# Reshaping a minibinder against a phage tail protein

The target is a phage tail protein from a bacterial source, possibly a single domain of it. The site is a stretch of β-strands bordered by loops and a short helical segment.

Target sequence: MGTSATMTSGEQSGAVIRGVFDDPENISYAGQGVRVEGSSPSLFVRTDDVRQLRRGDTLTIGEENFWIDRISPDDGGSCHLWLGRGVPPAVNRRR

Starting binder, 89 residues: DSLLIKYLSLLFKEYIKSIKYAKKIFPNNKKIYKKVIKQFKKYYIKFEKKLIKDIKKSKSPYEQKKFFQKYRLKFKKSVFLEVEKVESQ

A model of the two together, with the target as the first chain:
């Protein structure tokens, strides 16, 4: 089942990107304060849907804000948007 | 093992969600619906087998959780790609 992300930055603002969202920090049964390493939130997407997106672009999934930390290379027509939660760091905001 | 049973139940629930999703997006095309859910079943069986195998080899509850999340995610990605493929036709 797919998830919809809505872009909130740049010329793509308002655009809806469908994908598979993975948020390892939302795993309540993993125990208090324990995190799985390499567990950034991600959105698995069709590469063609995200060609115009860049690091630092912002989006919402549900009621939460995210920003694009990196876009993985294309792998057979799909890729991952690796996300940070909240507001992008100052260095990314000044791109 | 009670964690194995729990994770198999959770993966099965994800599979059931995929069937309901296919019915929602293909309500008037029984031929496409049946083709799609047949493919979803193949994905479910494949990842169920892999999950059982990996959990039986695991040495901790955290490894078991890691394997469950891996195969749940792979299943969700496979379902997503199958629906996108069919909708583009």
């Amino acid at each position: 089942m797919g998830t919809s992300a809505t872009m909130t930055s740049g010329e793509q603002s308002g655009a809806v990107i469908r994908g598979v969202f993975d948020d390892p920090e939302n795993i309540s049964y993993a125990g208090q304060g324990v995190r799985v390493e390499g567990s950034s939130p991600s959105l698995f997407v069709r590469t063609d849907d995200v060609r115009q997106l860049r690091r630092g672009d912002t989006l919402t999934i549900g009621e939460e804000n995210f920003w694009i930390d990196r876009i993985s290379p294309d792998d057979g027509g799909s890729c991952h948007l690796w996300l940070g939660r909240g507001v992008p760091p100052a260095v990314n905001r000044r791109r | 093992d009670s964690l194995l049973i729990k994770y198999l139940s959770l993966l099965f629930k994800e599979y059931i969600k995929s069937i309901k999703y296919a019915k929602k997006i293909f309500p008037n095309n029984k031929k496409i619906y049946k083709k799609v859910i047949k493919q979803f079943k193949k994905y479910y069986i494949k990842f169920e087998k892999k999950l059982i195998k990996d959990i039986k080899k695991s040495k901790s509850p955290y490894e078991q959780k890691k394997f469950f999340q891996k195969y749940r995610l792979k299943f969700k990605k496979s379902v997503f790609l199958e629906v996108e493929k069919v909708e583009s036709q």

Nothing here is measured at the bench: the structures and binding effects are all computed predictions.

The binder initially engages mainly through helix 3. Its K76, K77, F80 and L81 cover the strand surface around target V20 and F44, with K77 also hydrogen-bonding to target H80. Earlier in the helix, K65 and Q69 lie against target I27, and L73 against target D22. At the far end, E84 and E87 form salt bridges with target R18. Each variant is built on the best design so far, the template.

## 1. K6L, Y7F, K77R and E84D

With K6L, Y7F, K77R and E84D, predicted affinity is much lower than the template's. Binder K6 and Y7 have no steady contacts to lose, whereas K77 bonds to target H80 and E84 pairs with target R18. Both of those substitutions preserve charge, so shape and reach may matter, but the variant has no reliable placement to inspect.

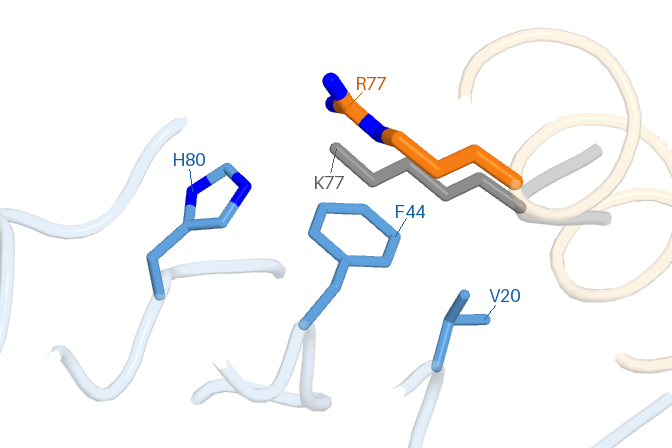
Binder K77R beside target V20, F44 and H80, with the old side chain gray, the new one orange and target residues blue. The close-ups each come from a single predicted structure, whose polar contacts are dashed; the description keeps to bonds found in a majority of the models.

## 2. P61D, L73N, K76R and L81Y

If P61D, L73N, K76R and L81Y are built in, the target is expected to find the binder a far looser partner. In the template, P61 only grazes target Y29, while L73, K76 and L81 rest on target D22, V20 and F44, respectively. Disturbing that row could spoil the fit, though the new pose is too uncertain to single out a cause.

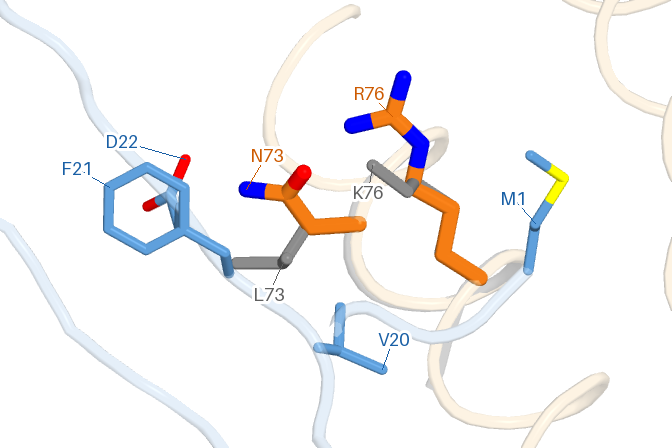
Binder K76R and L73N, overlaid on the template's pose, with target M1, V20, F21 and D22.

## 3. K65R, F80R and L81N

Following K65R, F80R and L81N, the modelled complex shows severely impaired binding, with no well-defined arrangement. Template K65 lies on the target's helical segment, F80 spans target R18, G19, V20 and F44, and L81 adjoins the same F44. Putting charged and polar groups over this largely nonpolar patch is a likely cost, especially an arginine next to target R18.

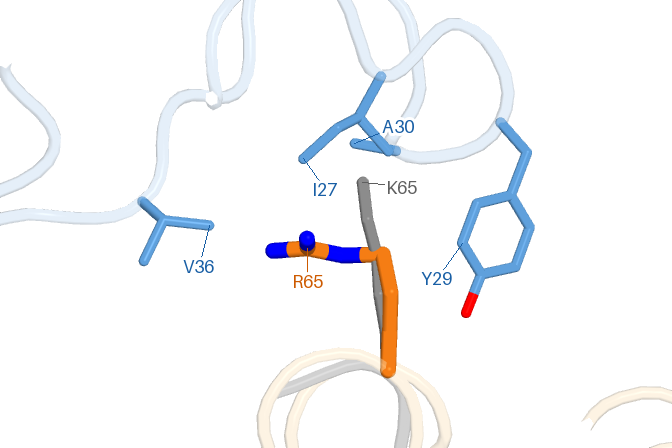
Binder K65R, superimposed on the template's pose, with target I27, Y29, A30 and V36.

## 4. K77A

The K77A variant's computed affinity falls far below the template's. Alanine can neither cover target V20 and F44 as lysine's aliphatic stem does nor hydrogen-bond to target H80, and the binder no longer docks convincingly. This lone substitution shows that K77 matters, although it does not separate the packing from the hydrogen bond.

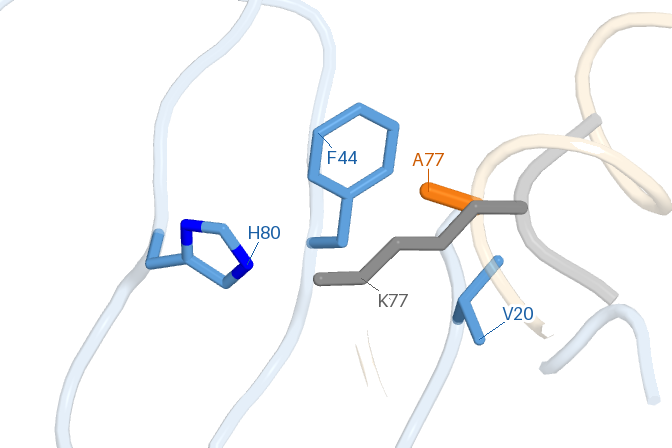
Binder K77A with target V20, F44 and H80.

## 5. L81D

Introducing L81D is predicted to make the binder a much looser partner. Leucine sits against the ring of target F44, and with aspartate no dependable pose emerges. A short carboxylate is costly to desolvate and offers little nonpolar surface, which plausibly explains the loss.

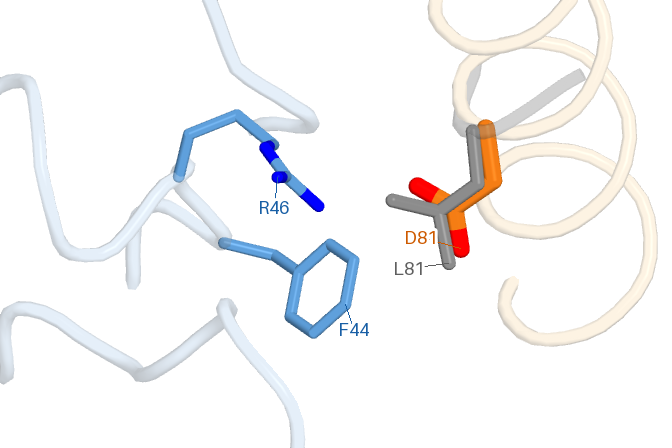
Binder L81D, laid onto the template's pose, with target F44 and R46.

## 6. K6F, Y21W, Y62N and K77P

After K6F, Y21W, Y62N and K77P, predicted binding is greatly impaired and the docking is unresolved. In the template, K6 has no steady partner, Y21 meets target M1 and Y62 brushes target V34. K77P is the natural suspect, since it removes the lysine's contacts and puts proline inside helix 3, but the other substitutions may contribute.

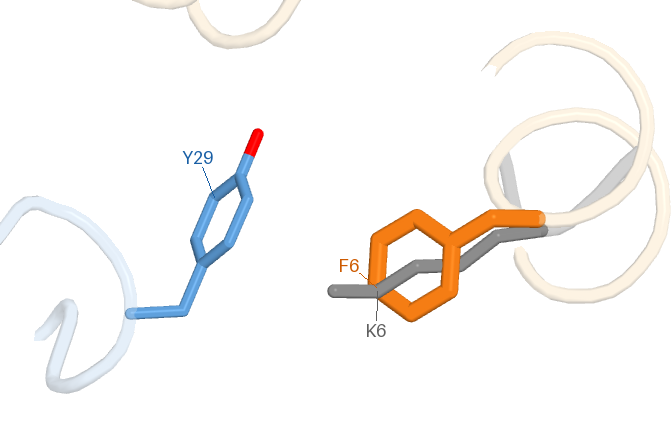
Binder K6F, overlaid on the template's pose, with target Y29.

## 7. Q69R, L73Y, K77E and E84M

With Q69R, L73Y, K77E and E84M, modelled affinity is lower than the template's. Binder R69 gains a salt bridge to target D22, and Y73 a hydrogen bond to target H80. However, E77 keeps only target F44, losing V20 and H80, and M84 trades the salt bridge for packing against target R18 and R46. The losses seem to outweigh the gains, so a useful substitution could be hidden in the group.

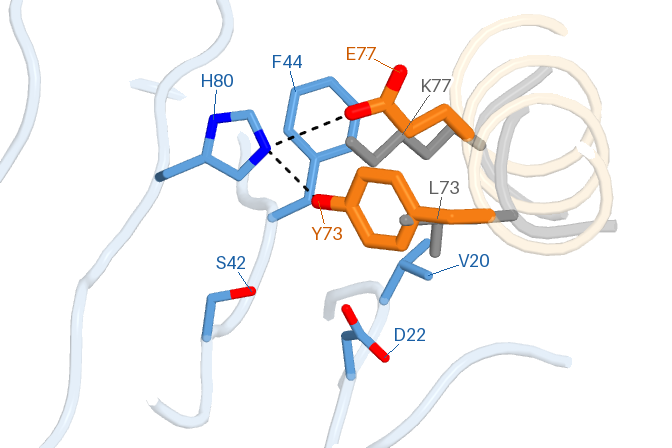
Binder L73Y and K77E with target V20, D22, S42, F44 and H80.

## 8. Y62M, K65Y and F80D

With Y62M, K65Y and F80D in place, the target is predicted to hold the binder far more loosely, and no trustworthy pose remains. The first two alter residues near target V34 and the helical segment. F80D replaces a broad ring over target V20 and F44 with a small charge. As in variant 3, losing F80 is a plausible cause, but neither variant isolates it.

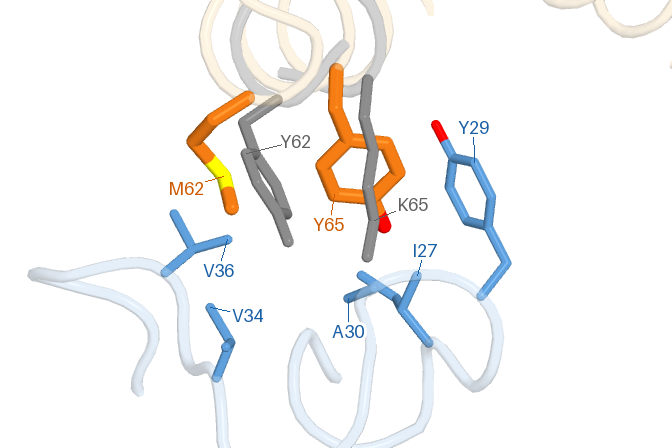
Binder K65Y and Y62M, superimposed on the template's pose, with target I27, Y29, A30, V34 and V36.

## 9. E48G, K65L and Q69R

Following E48G, K65L and Q69R, the complex shows improved predicted binding. Binder R69 keeps glutamine's contact with target I27, extends to target P24 and forms a salt bridge with target D22. L65 leaves the lysine's contacts with target I27, Y29 and A30 for V36, a suitably nonpolar neighbour. Position 48, in helix 2, stays out of the interface. Elsewhere, binder K6 now leans on target A30, and K77 on target H80.

The helix 3 pair probably drives the gain, though their shares are unknown. All three substitutions pass into the new template.

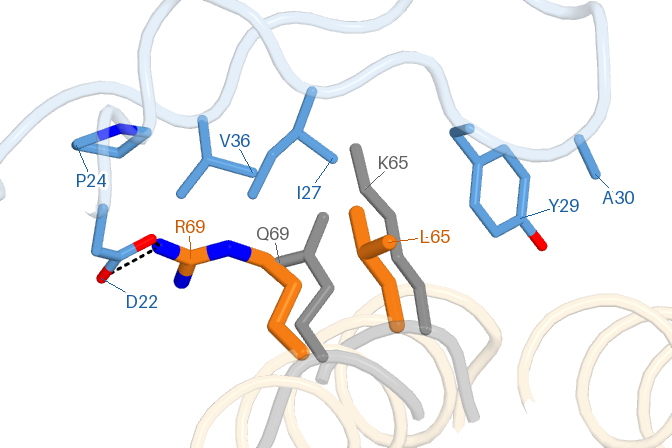
Binder K65L and Q69R with target D22, P24, I27, Y29, A30 and V36.

## 10. R69A, E84P and E87M

The variant carrying R69A, E84P and E87M has lower computed affinity than the template. A69 retains target I27 but loses D22 and P24. P84 meets target R46 and M87 has no steady partner, so the salt bridges to target R18 are gone, and proline may also distort the helix. New contacts, including binder L10 and F68 on target Y29, apparently fail to compensate.

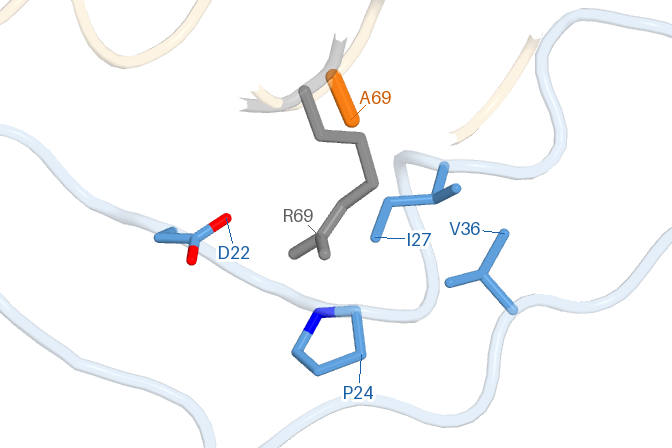
Binder R69A with target D22, P24, I27 and V36.

## 11. L3N, Y7W and L81E

If L3N, Y7W and L81E are introduced, the binder is expected to be a looser partner. N3 gives up a faint contact with target A30, while W7 gains target Y29. E81 still lies on target F44, perhaps through the extra methylene that aspartate lacks, but brings a charge to that ring. Binder K6 also loses target A30, and E84 its salt bridge to target R18, so part of the cost may be indirect.

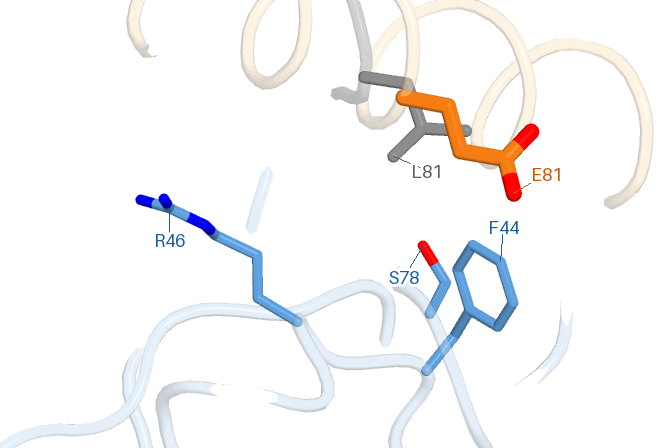
Binder L81E with target F44, R46 and S78.

## 12. K6M, E84P and E87F

After K6M, E84P and E87F, modelled binding is impaired. Template K6 hydrogen-bonds to the backbone of target A30, whereas M6 makes no lasting contact. P84 only skims target R46, and F87 finds no partner. As in variant 10, removing the glutamates facing target R18 accompanies a decline, though proline again complicates the reading.

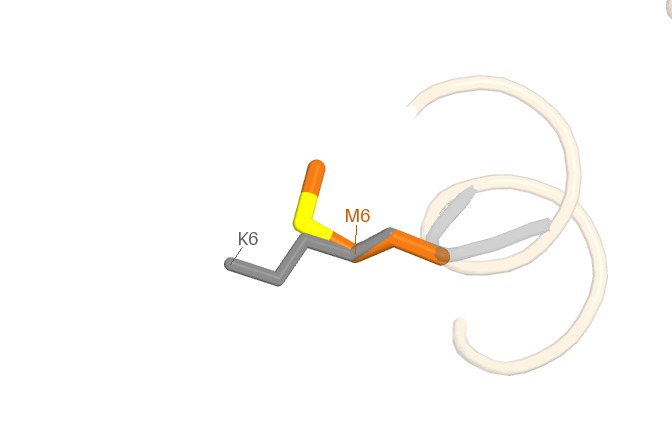
Binder K6M, with the old binder laid onto the new pose and no target residue near enough to draw.

## 13. R69M

The R69M variant's predicted affinity is about the same as the template's. Methionine loses the salt bridge to target D22 and the contact with I27, but keeps P24 and adds V36. Meanwhile binder L65 gains target A30 as K6 stops packing there, and F68 and R72 engage target Y29. These adjustments seem able to stand in for the salt bridge. The template keeps R69.

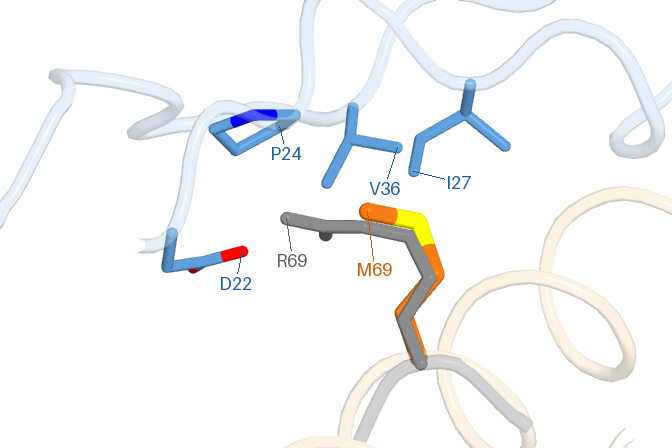
Binder R69M with target D22, P24, I27 and V36.

## 14. Y62K

Building in Y62K is predicted to give the target a tighter partner. Local contacts do not explain it: tyrosine rests on target V34, while lysine scarcely reaches target R35. The benefit may come from resettling nearby, as binder L65 gains target A30, and F68 and R69 gain target Y29. In exchange, K6 lets go of target A30, and R69 of target I27. Y62K joins the template.

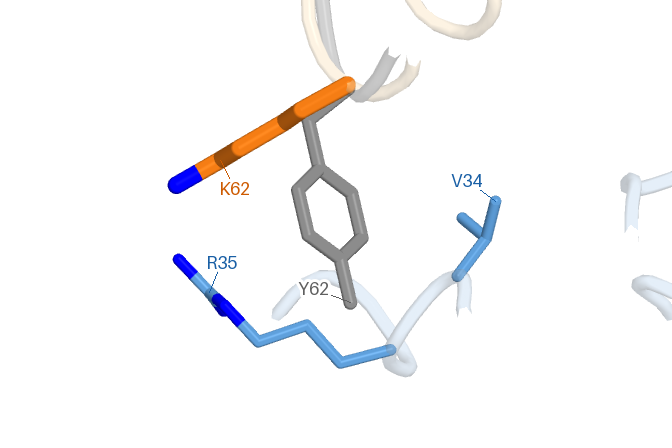
Binder Y62K with target V34 and R35.

## 15. I5K, E14D, Y33F and I37V

Following I5K, E14D, Y33F and I37V, computed binding improves. Only position 14 is in steady contact, lying against target M1 both before and after. Binder Y7 gains target Y29 as R69 leaves it, and binder Y21 gains target G2. A small adjustment of helix 1 is conceivable, but the contacts identify no responsible substitution. All four are carried forward.

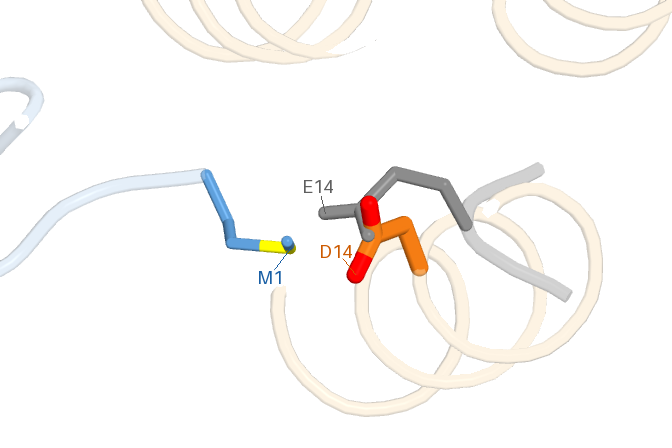
Binder E14D with target M1.

## 16. R69Q

The R69Q variant's modelled affinity is far lower than the template's. Arginine pairs with target D22 and lies along P24 and V36, while glutamine contacts only target I27. Binder K6 also loses its hold on target Y29, and L65 on target I27. Since methionine is tolerated in an earlier template, charge is probably only part of the story: glutamine supplies neither the salt bridge nor the packing against target P24 and V36. R69 stays.

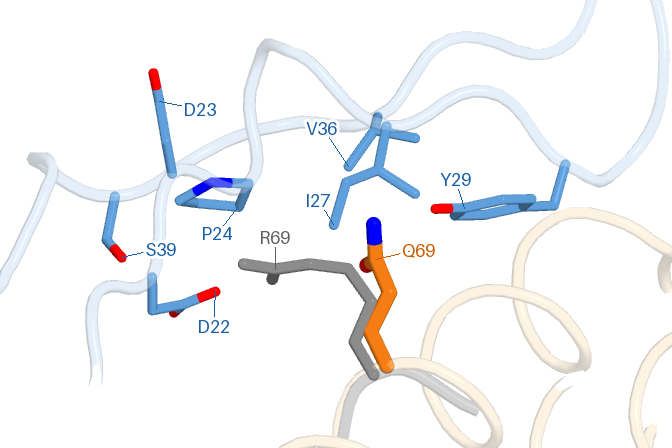
Binder R69Q with target D22, D23, P24, I27, Y29, V36 and S39.

## The resulting design

The best design is variant 15, which is predicted to bind far better than the start and has a confidently modelled interface. It carries I5K, E14D, Y33F, I37V, E48G, Y62K, K65L and Q69R.

Final sequence: DSLLKKYLSLLFKDYIKSIKYAKKIFPNNKKIFKKVVKQFKKYYIKFGKKLIKDIKKSKSPKEQLKFFRKYRLKFKKSVFLEVEKVESQ

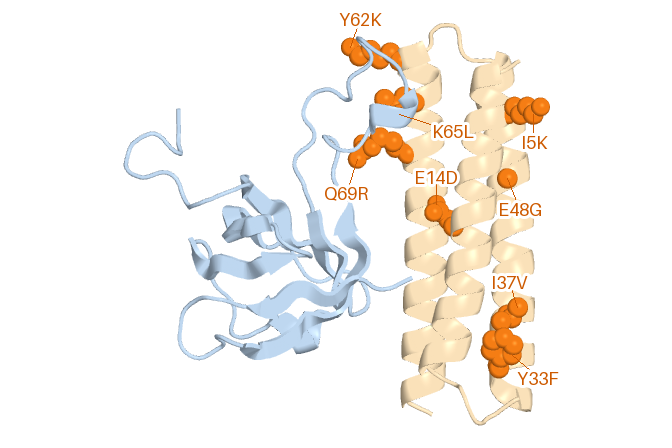
The whole final complex, with the target pale blue, the binder pale orange and side chains that differ from the start as orange spheres.

## What this target wants

The predictions favor a helix laid across target V20 and F44. Binder position 77 suits lysine, whose stem covers this patch while its tip bonds to target H80, and position 81 suits a nonpolar residue such as leucine. Single substitutions support both. An aromatic ring at 80 and glutamates at 84 and 87, facing target R18, also appear favored, on evidence from grouped substitutions only.

Earlier in that helix, the predictions favor a long side chain at 69 that reaches target P24 and V36. Arginine adds a salt bridge to target D22, though methionine does about as well where tried. Leucine at 65 fits among target I27, Y29, A30, V34 and V36. Lysine is preferred to tyrosine at 62, and pairs with target E37 in the final model. Helix 1 adds flanking contacts on target Y29 and M1.

The changes to avoid are truncating K77, putting an acid at 81 and returning 69 to glutamine. Less certainly, the predictions also disfavor a charge at 80, proline within helix 3 and leaving target R18 without acidic partners.